# Interface mutations in an antibody Fv modelled against a DUF7660 protein

The target is a DUF7660 domain-containing protein from Gammaproteobacteria: MERDVIRREVKSKDDFICFLTALMSDLQAHPDSWKNTDLTSFLRAMSSWVEDMGSFYLDESGNQKDITWQVFADMLSIARVYE

The starting Fv: VH: EVQLQQSGAELVKPGASVKLSCTASGFTLTNYNIHWVKQRPEQGLEWIGRISSSTRRTKYDPKFQGKATITADTSSNTAYLQLSSLTSEDTAVYYCARDYYFDYWGQGTTLTVSS VL: DIVLTQSQKFMSTSVGDRVSVTCKASQNVMNFLAWYQQKPGQSPKALIYSASTRFSGVPDRFTGSGSGTDFTLTISNVQSEDLAEYFCQQSYGRPTTFGGGTKLEIK

All structures and binding effects here are computational predictions, with no experimental measurement behind them. Numbering is sequential along each chain. Antibody residues are marked heavy or light, and unmarked residues belong to the target.

In the starting model, the heavy chain meets a helical stretch containing acidic E51 and D52, followed by M53, S55 and F56. The light chain covers W49, I6 and a second helical stretch from D74 to V81, and reaches Y82 and E83 at the C-terminus. Each mutant is built on and compared with the baseline, the best design up to that point.

## 1. Mutations in CDR-H2, L1 and L3

The first mutant is heavy S52->T + light N28->H + light Y92->S. Heavy S52 hydrogen-bonds to E51, light N28 rests on I6, and light Y92 covers I78 and V81.

The variant shows no predicted gain or loss, and the baseline stays. Heavy T52 and light S92 only graze the target, while light H28 moves to E2 and D4. A new salt bridge from heavy R57 to E51 may offset the thinner contacts.

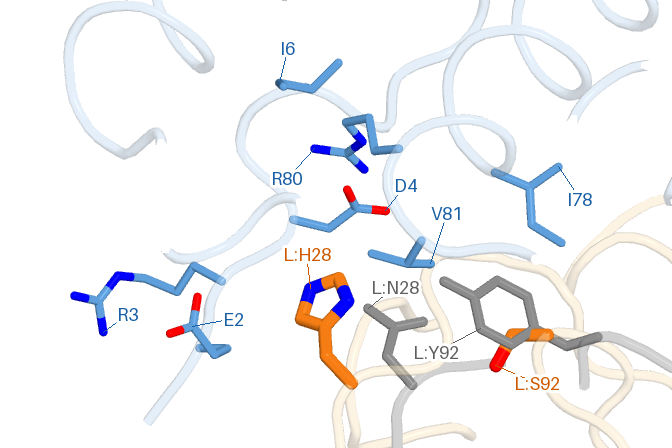
Light Y92->S and N28->H near D4, I6, I78 and V81, with old side chains gray, new ones orange and target residues blue. The close-ups each come from a single predicted structure, whose polar contacts are dashed; the text goes by what most predictions agree on, which may be fewer bonds.

## 2. Mutations in CDR-H2 and H3

In heavy S52->N + Y100->R + Y101->P, the serine being replaced bonds to E51, heavy Y100 lies against D52 and M53, and heavy Y101 against F56.

Predicted affinity is retained, so the baseline is unchanged. Heavy N52 preserves the E51 bond, and heavy R100 meets M53 and hydrogen-bonds to Y82. Heavy P101 makes no lasting contact, a loss possibly balanced by new salt bridges from heavy R50 and R57 to E51.

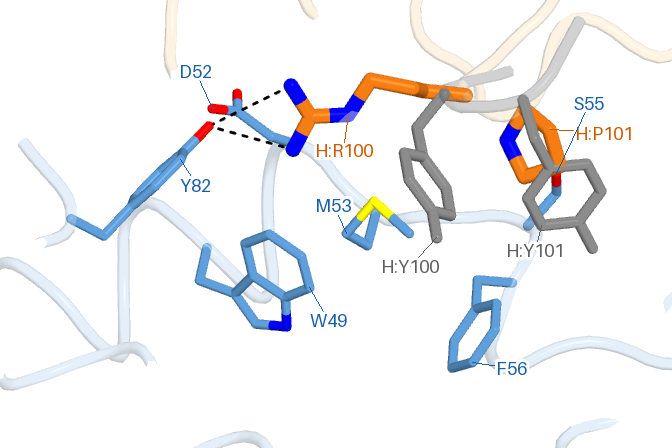
Heavy Y100->R and Y101->P with D52, M53, F56 and Y82.

## 3. Mutations in CDR-H1, H3 and L1

Next comes heavy N33->K + heavy Y100->W + light M30->Y. Heavy N33 hydrogen-bonds to the backbone of E51 and D52, heavy Y100 contacts D52 and M53, and light M30 touches I6, D74 and S77.

There is reason to expect much weaker binding, and the mutant is dropped. It yields no reliable bound structure to inspect. Lysine may be too long for the asparagine's close approach to the backbone, but the mutations cannot be separated.

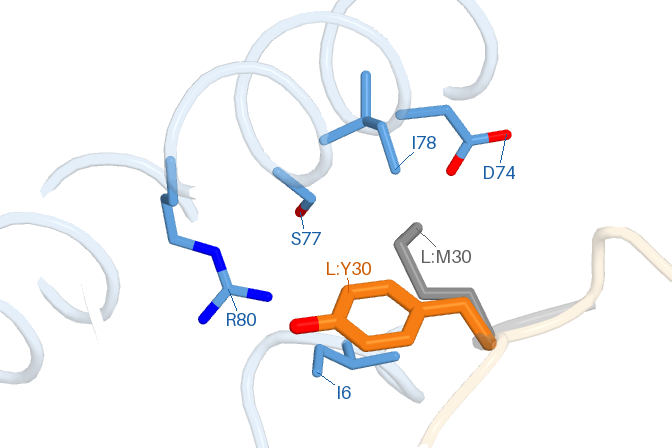
Light M30->Y, overlaid on the earlier design's pose, with I6, D74 and S77.

## 4. Mutations in CDR-H2, H3 and L2

This mutant combines heavy T55->V + heavy Y100->W + light S50->Q. Heavy T55 hydrogen-bonds to E51, heavy Y100 sits on D52 and M53, and light S50 brushes F56.

According to the prediction, it binds about as well as the baseline and does not replace it. Valine lacks the hydroxyl for E51, which instead pairs with heavy R50 and R57. Heavy W100 extends to W49, and light Q50 lies against F56. Tryptophan evidently can fit here, so it is unlikely to explain mutant 3 alone.

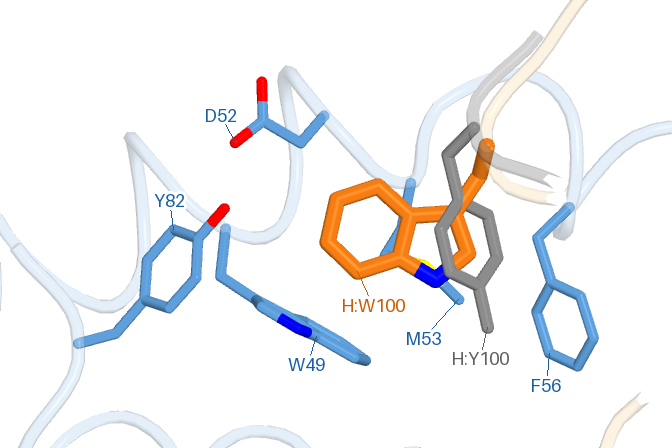
Heavy Y100->W with W49, D52 and M53.

## 5. A mutation in CDR-L2

Light S56->A removes a hydroxyl from a residue with no persistent target contact.

Placed in the baseline, it leaves predicted binding where it was and is not retained. The alanine just reaches E60 and light F32 gains contact with D74, apparently too little to matter.

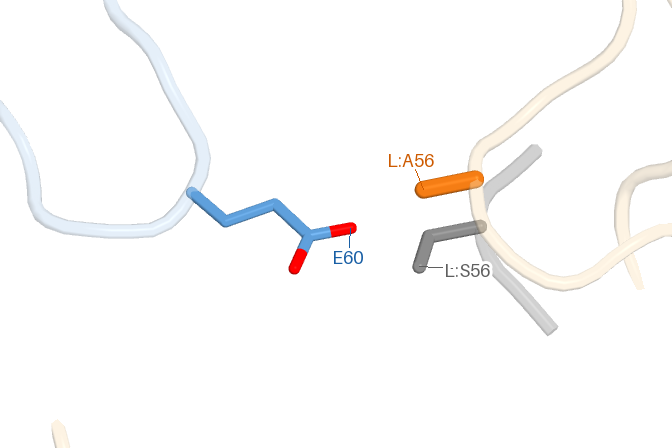
Light S56->A with E60.

## 6. Mutations in CDR-H1 and L1

Heavy N33->H + light N28->V + light M30->H replaces the asparagine that bonds to the E51 and D52 backbone, along with two light residues that touch I6. Light M30 also meets D74 and S77.

The predicted result is neither gain nor loss, and the baseline stands. The Fv shifts, with heavy H33 hydrogen-bonding to D52, light H30 bonding to D4 and R80, and light V28 skimming D4. These bonds may compensate for lost contacts of heavy T55 with E51 and light F32 with W49.

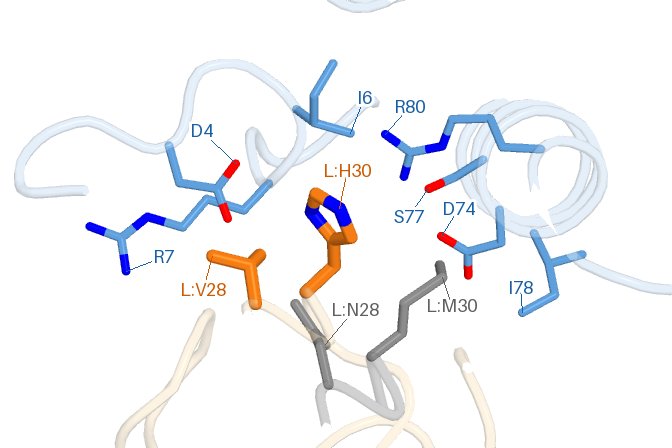
Light M30->H and N28->V with D4, I6 and R80.

## 7. A mutation in CDR-L2

Light S56->H puts an imidazole ring where the serine makes no regular contact.

Modelled affinity stays level, and the mutation is set aside. The histidine does not engage the target either. Together with the alanine, this suggests a position outside the working interface.

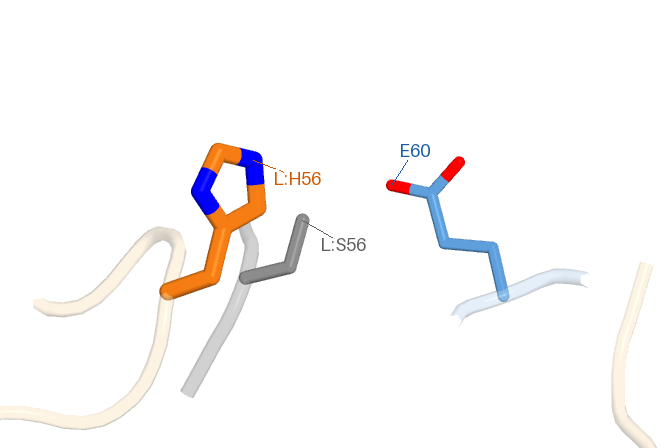
Light S56->H with E60.

## 8. A mutation in CDR-H1

Heavy Y32->T exchanges a ring resting on S55 for a short, branched side chain.

Binding is expected to be stronger, and this mutant becomes the baseline. The threonine only brushes G54 and S55, but the Fv repositions. Heavy N31 forms a backbone-to-backbone hydrogen bond with S55, heavy N33 closes on D52, and heavy R57 pairs with E51, while light R94 loses its D52 salt bridge. The gain probably comes from this new seating more than from threonine's own contacts.

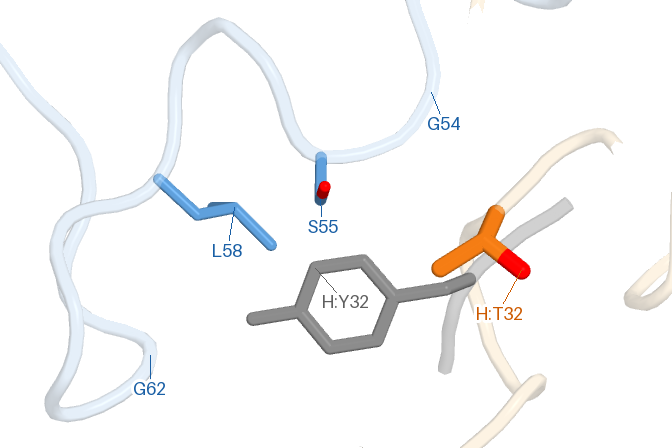
Heavy Y32->T with G54, S55 and L58.

## 9. Mutations in CDR-H3 and L3

The mutant is heavy D99->N + heavy Y101->P + light R94->F. Heavy D99 touches G54 and hydrogen-bonds to S55, heavy Y101 covers M53 and F56, and light R94 now forms a salt bridge with E83.

The prediction is much worse binding, so the baseline is kept. In a shifted pose, heavy N99 keeps only G54, heavy P101 touches F56 and bonds to S55 through its backbone, and light F94 scarcely reaches E83. The bond from heavy N31 to S55 also disappears. Removing a positive charge beside the acidic C-terminus is a plausible cost, though no mutation is isolated.

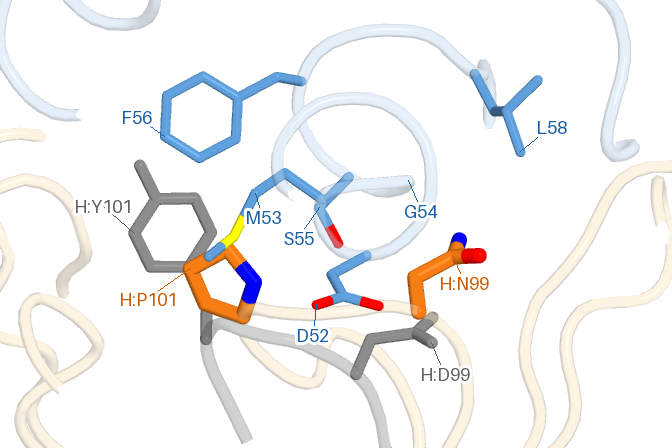
Heavy D99->N and Y101->P with M53, G54, S55 and F56.

## 10. Mutations in CDR-H1, L2 and L3

In heavy T32->F + light F55->M + light S91->A, all the original residues are marginal. Heavy T32 skims G54 and S55, light F55 has no stable contact, and light S91 grazes I78 and Y82.

The combination shifts predicted binding favorably and becomes the baseline. The pose moves again: heavy F32 lies on S55 and L58, light M55 meets F56, and light A91 brushes M53. Heavy R98 gains a salt bridge to E60, heavy V2 also contacts E60, and the heavy N33 backbone takes over from heavy N31 in bonding to S55. Better hydrophobic coverage and the new charge pair likely contribute, but the credit belongs to the set.

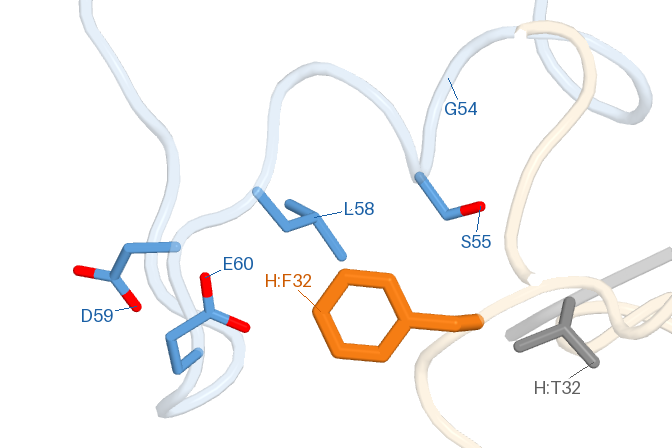
Heavy T32->F with S55, L58 and E60.

## 11. A mutation in CDR-H3

Heavy D99->A removes a carboxylate that lies against S55 and F56 and hydrogen-bonds to S55 and the F56 backbone.

The variant is computed to bind about equally well and is not carried forward. Alanine keeps the F56 contact, and heavy N31 gains one with G62. The aspartate's bonds seem to offer little net benefit, perhaps because burying its charge is costly.

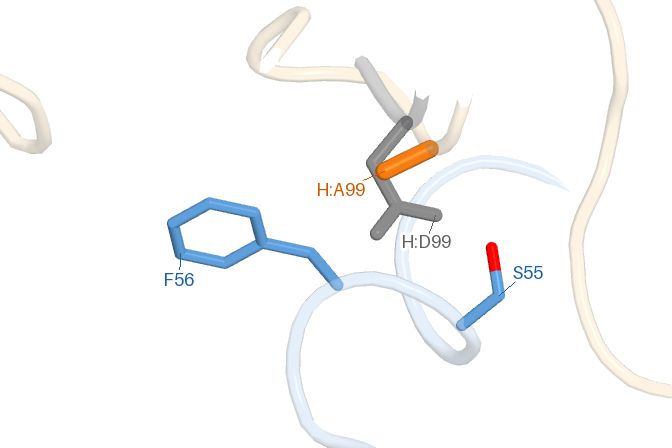
Heavy D99->A with S55 and F56.

## 12. A mutation in CDR-H3

Heavy R98->Y replaces the arginine that forms a salt bridge with E60.

Predicted affinity is sharply diminished, and the mutation is discarded. No dependable pose emerges. Tyrosine cannot supply the charge that complements E60, and a ring at the base of CDR-H3 may also disturb the loop's shape.

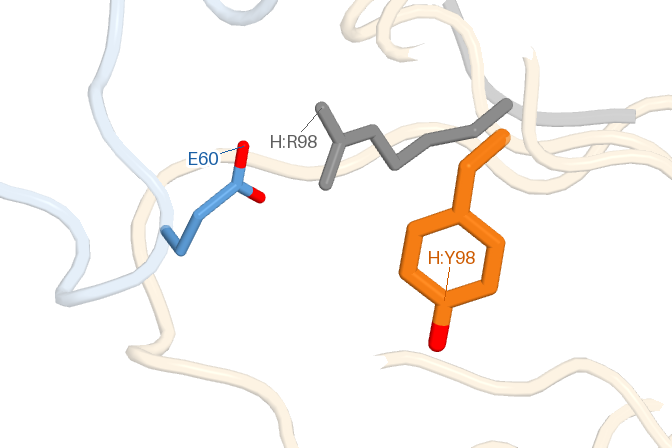
Heavy R98->Y, overlaid on the earlier design's pose, with E60.

## 13. Mutations in CDR-H1 and H2

Heavy F27->V + R50->L + S54->F alters a salt bridge and two faint contacts. Heavy R50 pairs with D52, while heavy F27 brushes E60 and heavy S54 brushes E51.

Far weaker binding is expected, leaving the baseline in place. Heavy L50 and F54 hardly touch D52 and E51, and heavy V27 loses contact. Although heavy K59 picks up D52, heavy F32 leaves S55 and L58, and heavy V2 leaves E60. Both the missing arginine and a loosened CDR-H1 could be responsible.

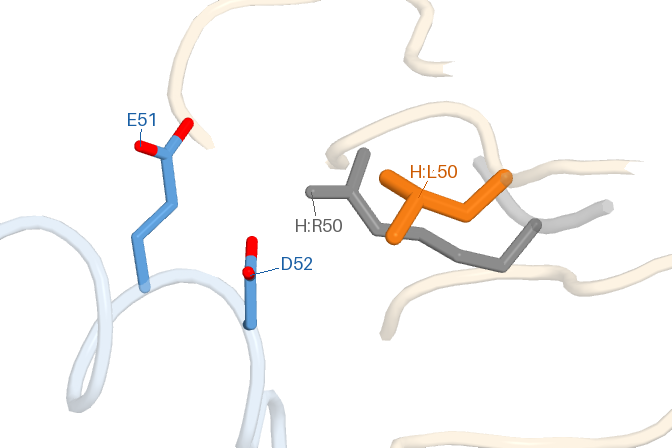
Heavy R50->L with E51 and D52.

## 14. A mutation in CDR-L3

Light G93->S adds a small side chain between light Y92 and R94, where the glycine has no sustained target contact.

According to the prediction, the variant binds better, and it becomes the baseline. The serine is also out of contact, so the contacts do not explain the gain. It may restrain the loop that presents its neighbors to the target.

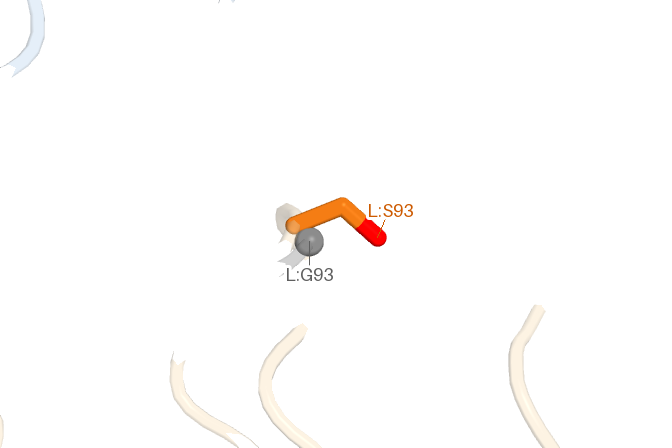
Light G93->S, with no target residue close enough to draw.

## 15. Mutations in CDR-H1 and L3

This mutant is heavy N31->D + heavy N33->L + light R94->F. Heavy N31 skims S55, L58, S61 and G62, and heavy N33 hydrogen-bonds to E51, D52 and S55. Light R94 pairs with D52 and bonds to Y82 and the E83 backbone.

The mutations shift predicted binding very unfavorably and are dropped. The complex cannot be modelled with confidence. Leucine and phenylalanine lack side-chain hydrogen-bond donors, and aspartate adds negative charge near an acidic surface, so any of them could contribute.

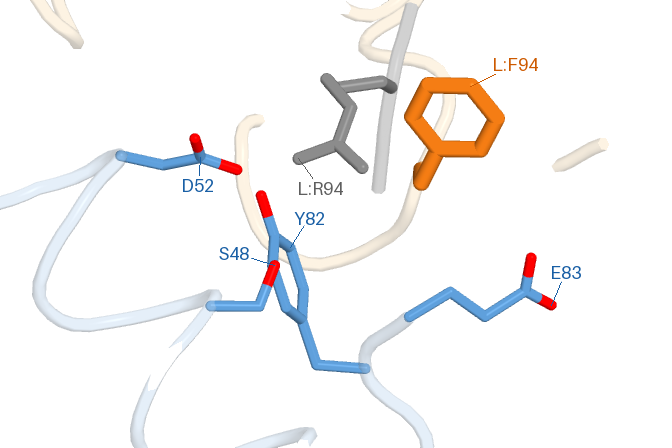
Light R94->F with D52, Y82 and E83.

## 16. Mutations in CDR-H2, H3 and L1

Heavy S53->A + heavy Y100->L + light F32->M replaces a serine that grazes S55 and two aromatics. Heavy Y100 contacts D52 and M53, and light F32 spans W49, D74 and I78.

The variant is predicted to bind far worse and is not kept. Heavy A53 makes no contact, heavy L100 trades M53 for W49, and light M32 keeps W49 and I78 but not D74. The pose shifts, breaking the salt bridge from heavy R98 to E60 and the bond from heavy N33 to S55. Reduced bulk on this hydrophobic patch may unsettle the wider interface.

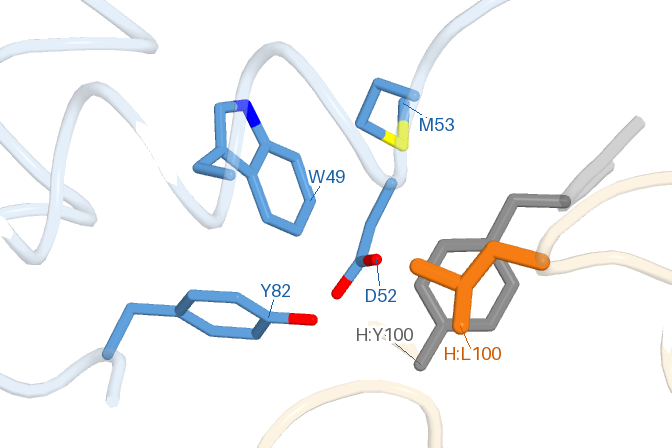
Heavy Y100->L with W49, D52 and M53.

## 17. A mutation in CDR-L1

Light F32->L changes only the ring that lies against W49, D74 and I78.

Predicted affinity falls steeply, and the baseline holds. Leucine makes just glancing contact with W49 and I78, and the bonds from heavy N33 to S55 and heavy D99 to F56 are lost. New contacts with I6 and R7 do not make up for this. The patch appears to need a broad, flat ring, which would also fit mutant 16.

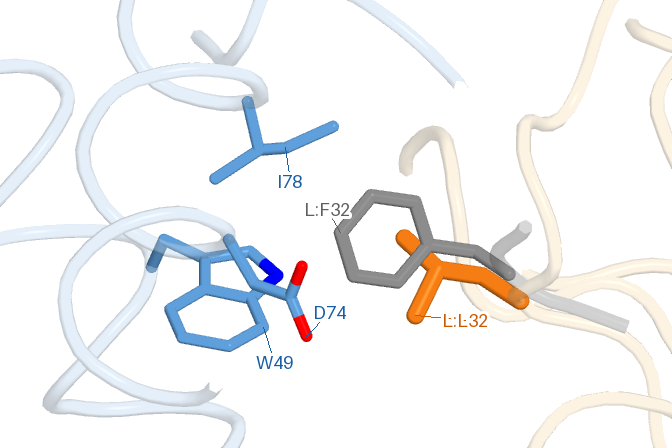
Light F32->L with W49, D74 and I78.

## The best design

The best design is mutant 14: VH: EVQLQQSGAELVKPGASVKLSCTASGFTLTNFNIHWVKQRPEQGLEWIGRISSSTRRTKYDPKFQGKATITADTSSNTAYLQLSSLTSEDTAVYYCARDYYFDYWGQGTTLTVSS VL: DIVLTQSQKFMSTSVGDRVSVTCKASQNVMNFLAWYQQKPGQSPKALIYSASTRMSGVPDRFTGSGSGTDFTLTISNVQSEDLAEYFCQQAYSRPTTFGGGTKLEIK

Relative to the start, it carries heavy Y32->F (by way of threonine) and light F55->M + S91->A + G93->S. It is predicted to bind far better, with a confidently modelled interface.

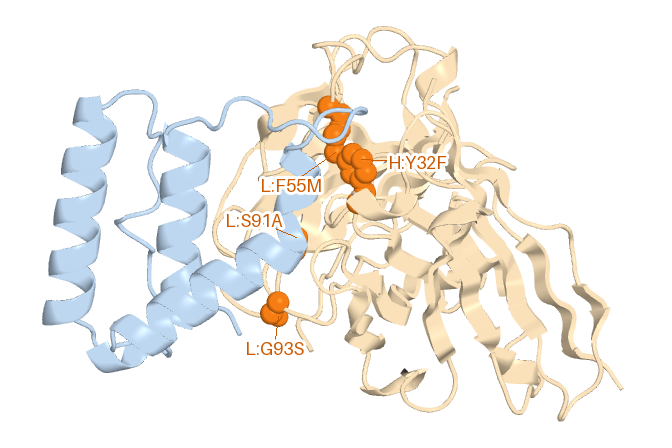
The final complex, with the target pale blue, the binder pale orange and side chains that differ from the start as orange spheres.

## What the predictions favor

The predictions favor hydrophobic coverage flanked by positive charges. Single mutations give the clearest support for an aromatic at light 32, against W49 and I78, and for arginine at heavy 98, opposite E60. Arginines at heavy 50 and light 94 complement D52 and the C-terminus, and heavy 33 appears to suit a compact hydrogen-bonding residue, asparagine or histidine. That evidence is less direct because it comes from combined mutants.

In the best model, M53, F56 and L58 are covered by heavy Y100, Y101 and F32 and by light M55. Heavy 100 also tolerates tryptophan or arginine in the combinations tried. Serine is favored over glycine at light 93, despite making no contact. Light 56 is permissive, and the hydrogen bonds of heavy D99 appear dispensable.

The changes to avoid are replacing the light 32 ring with an aliphatic side chain and exchanging the arginines that face acidic residues for hydrophobic or aromatic ones. Lysine and leucine at heavy 33 also warrant caution, since each appears only in a mutant predicted to bind far worse.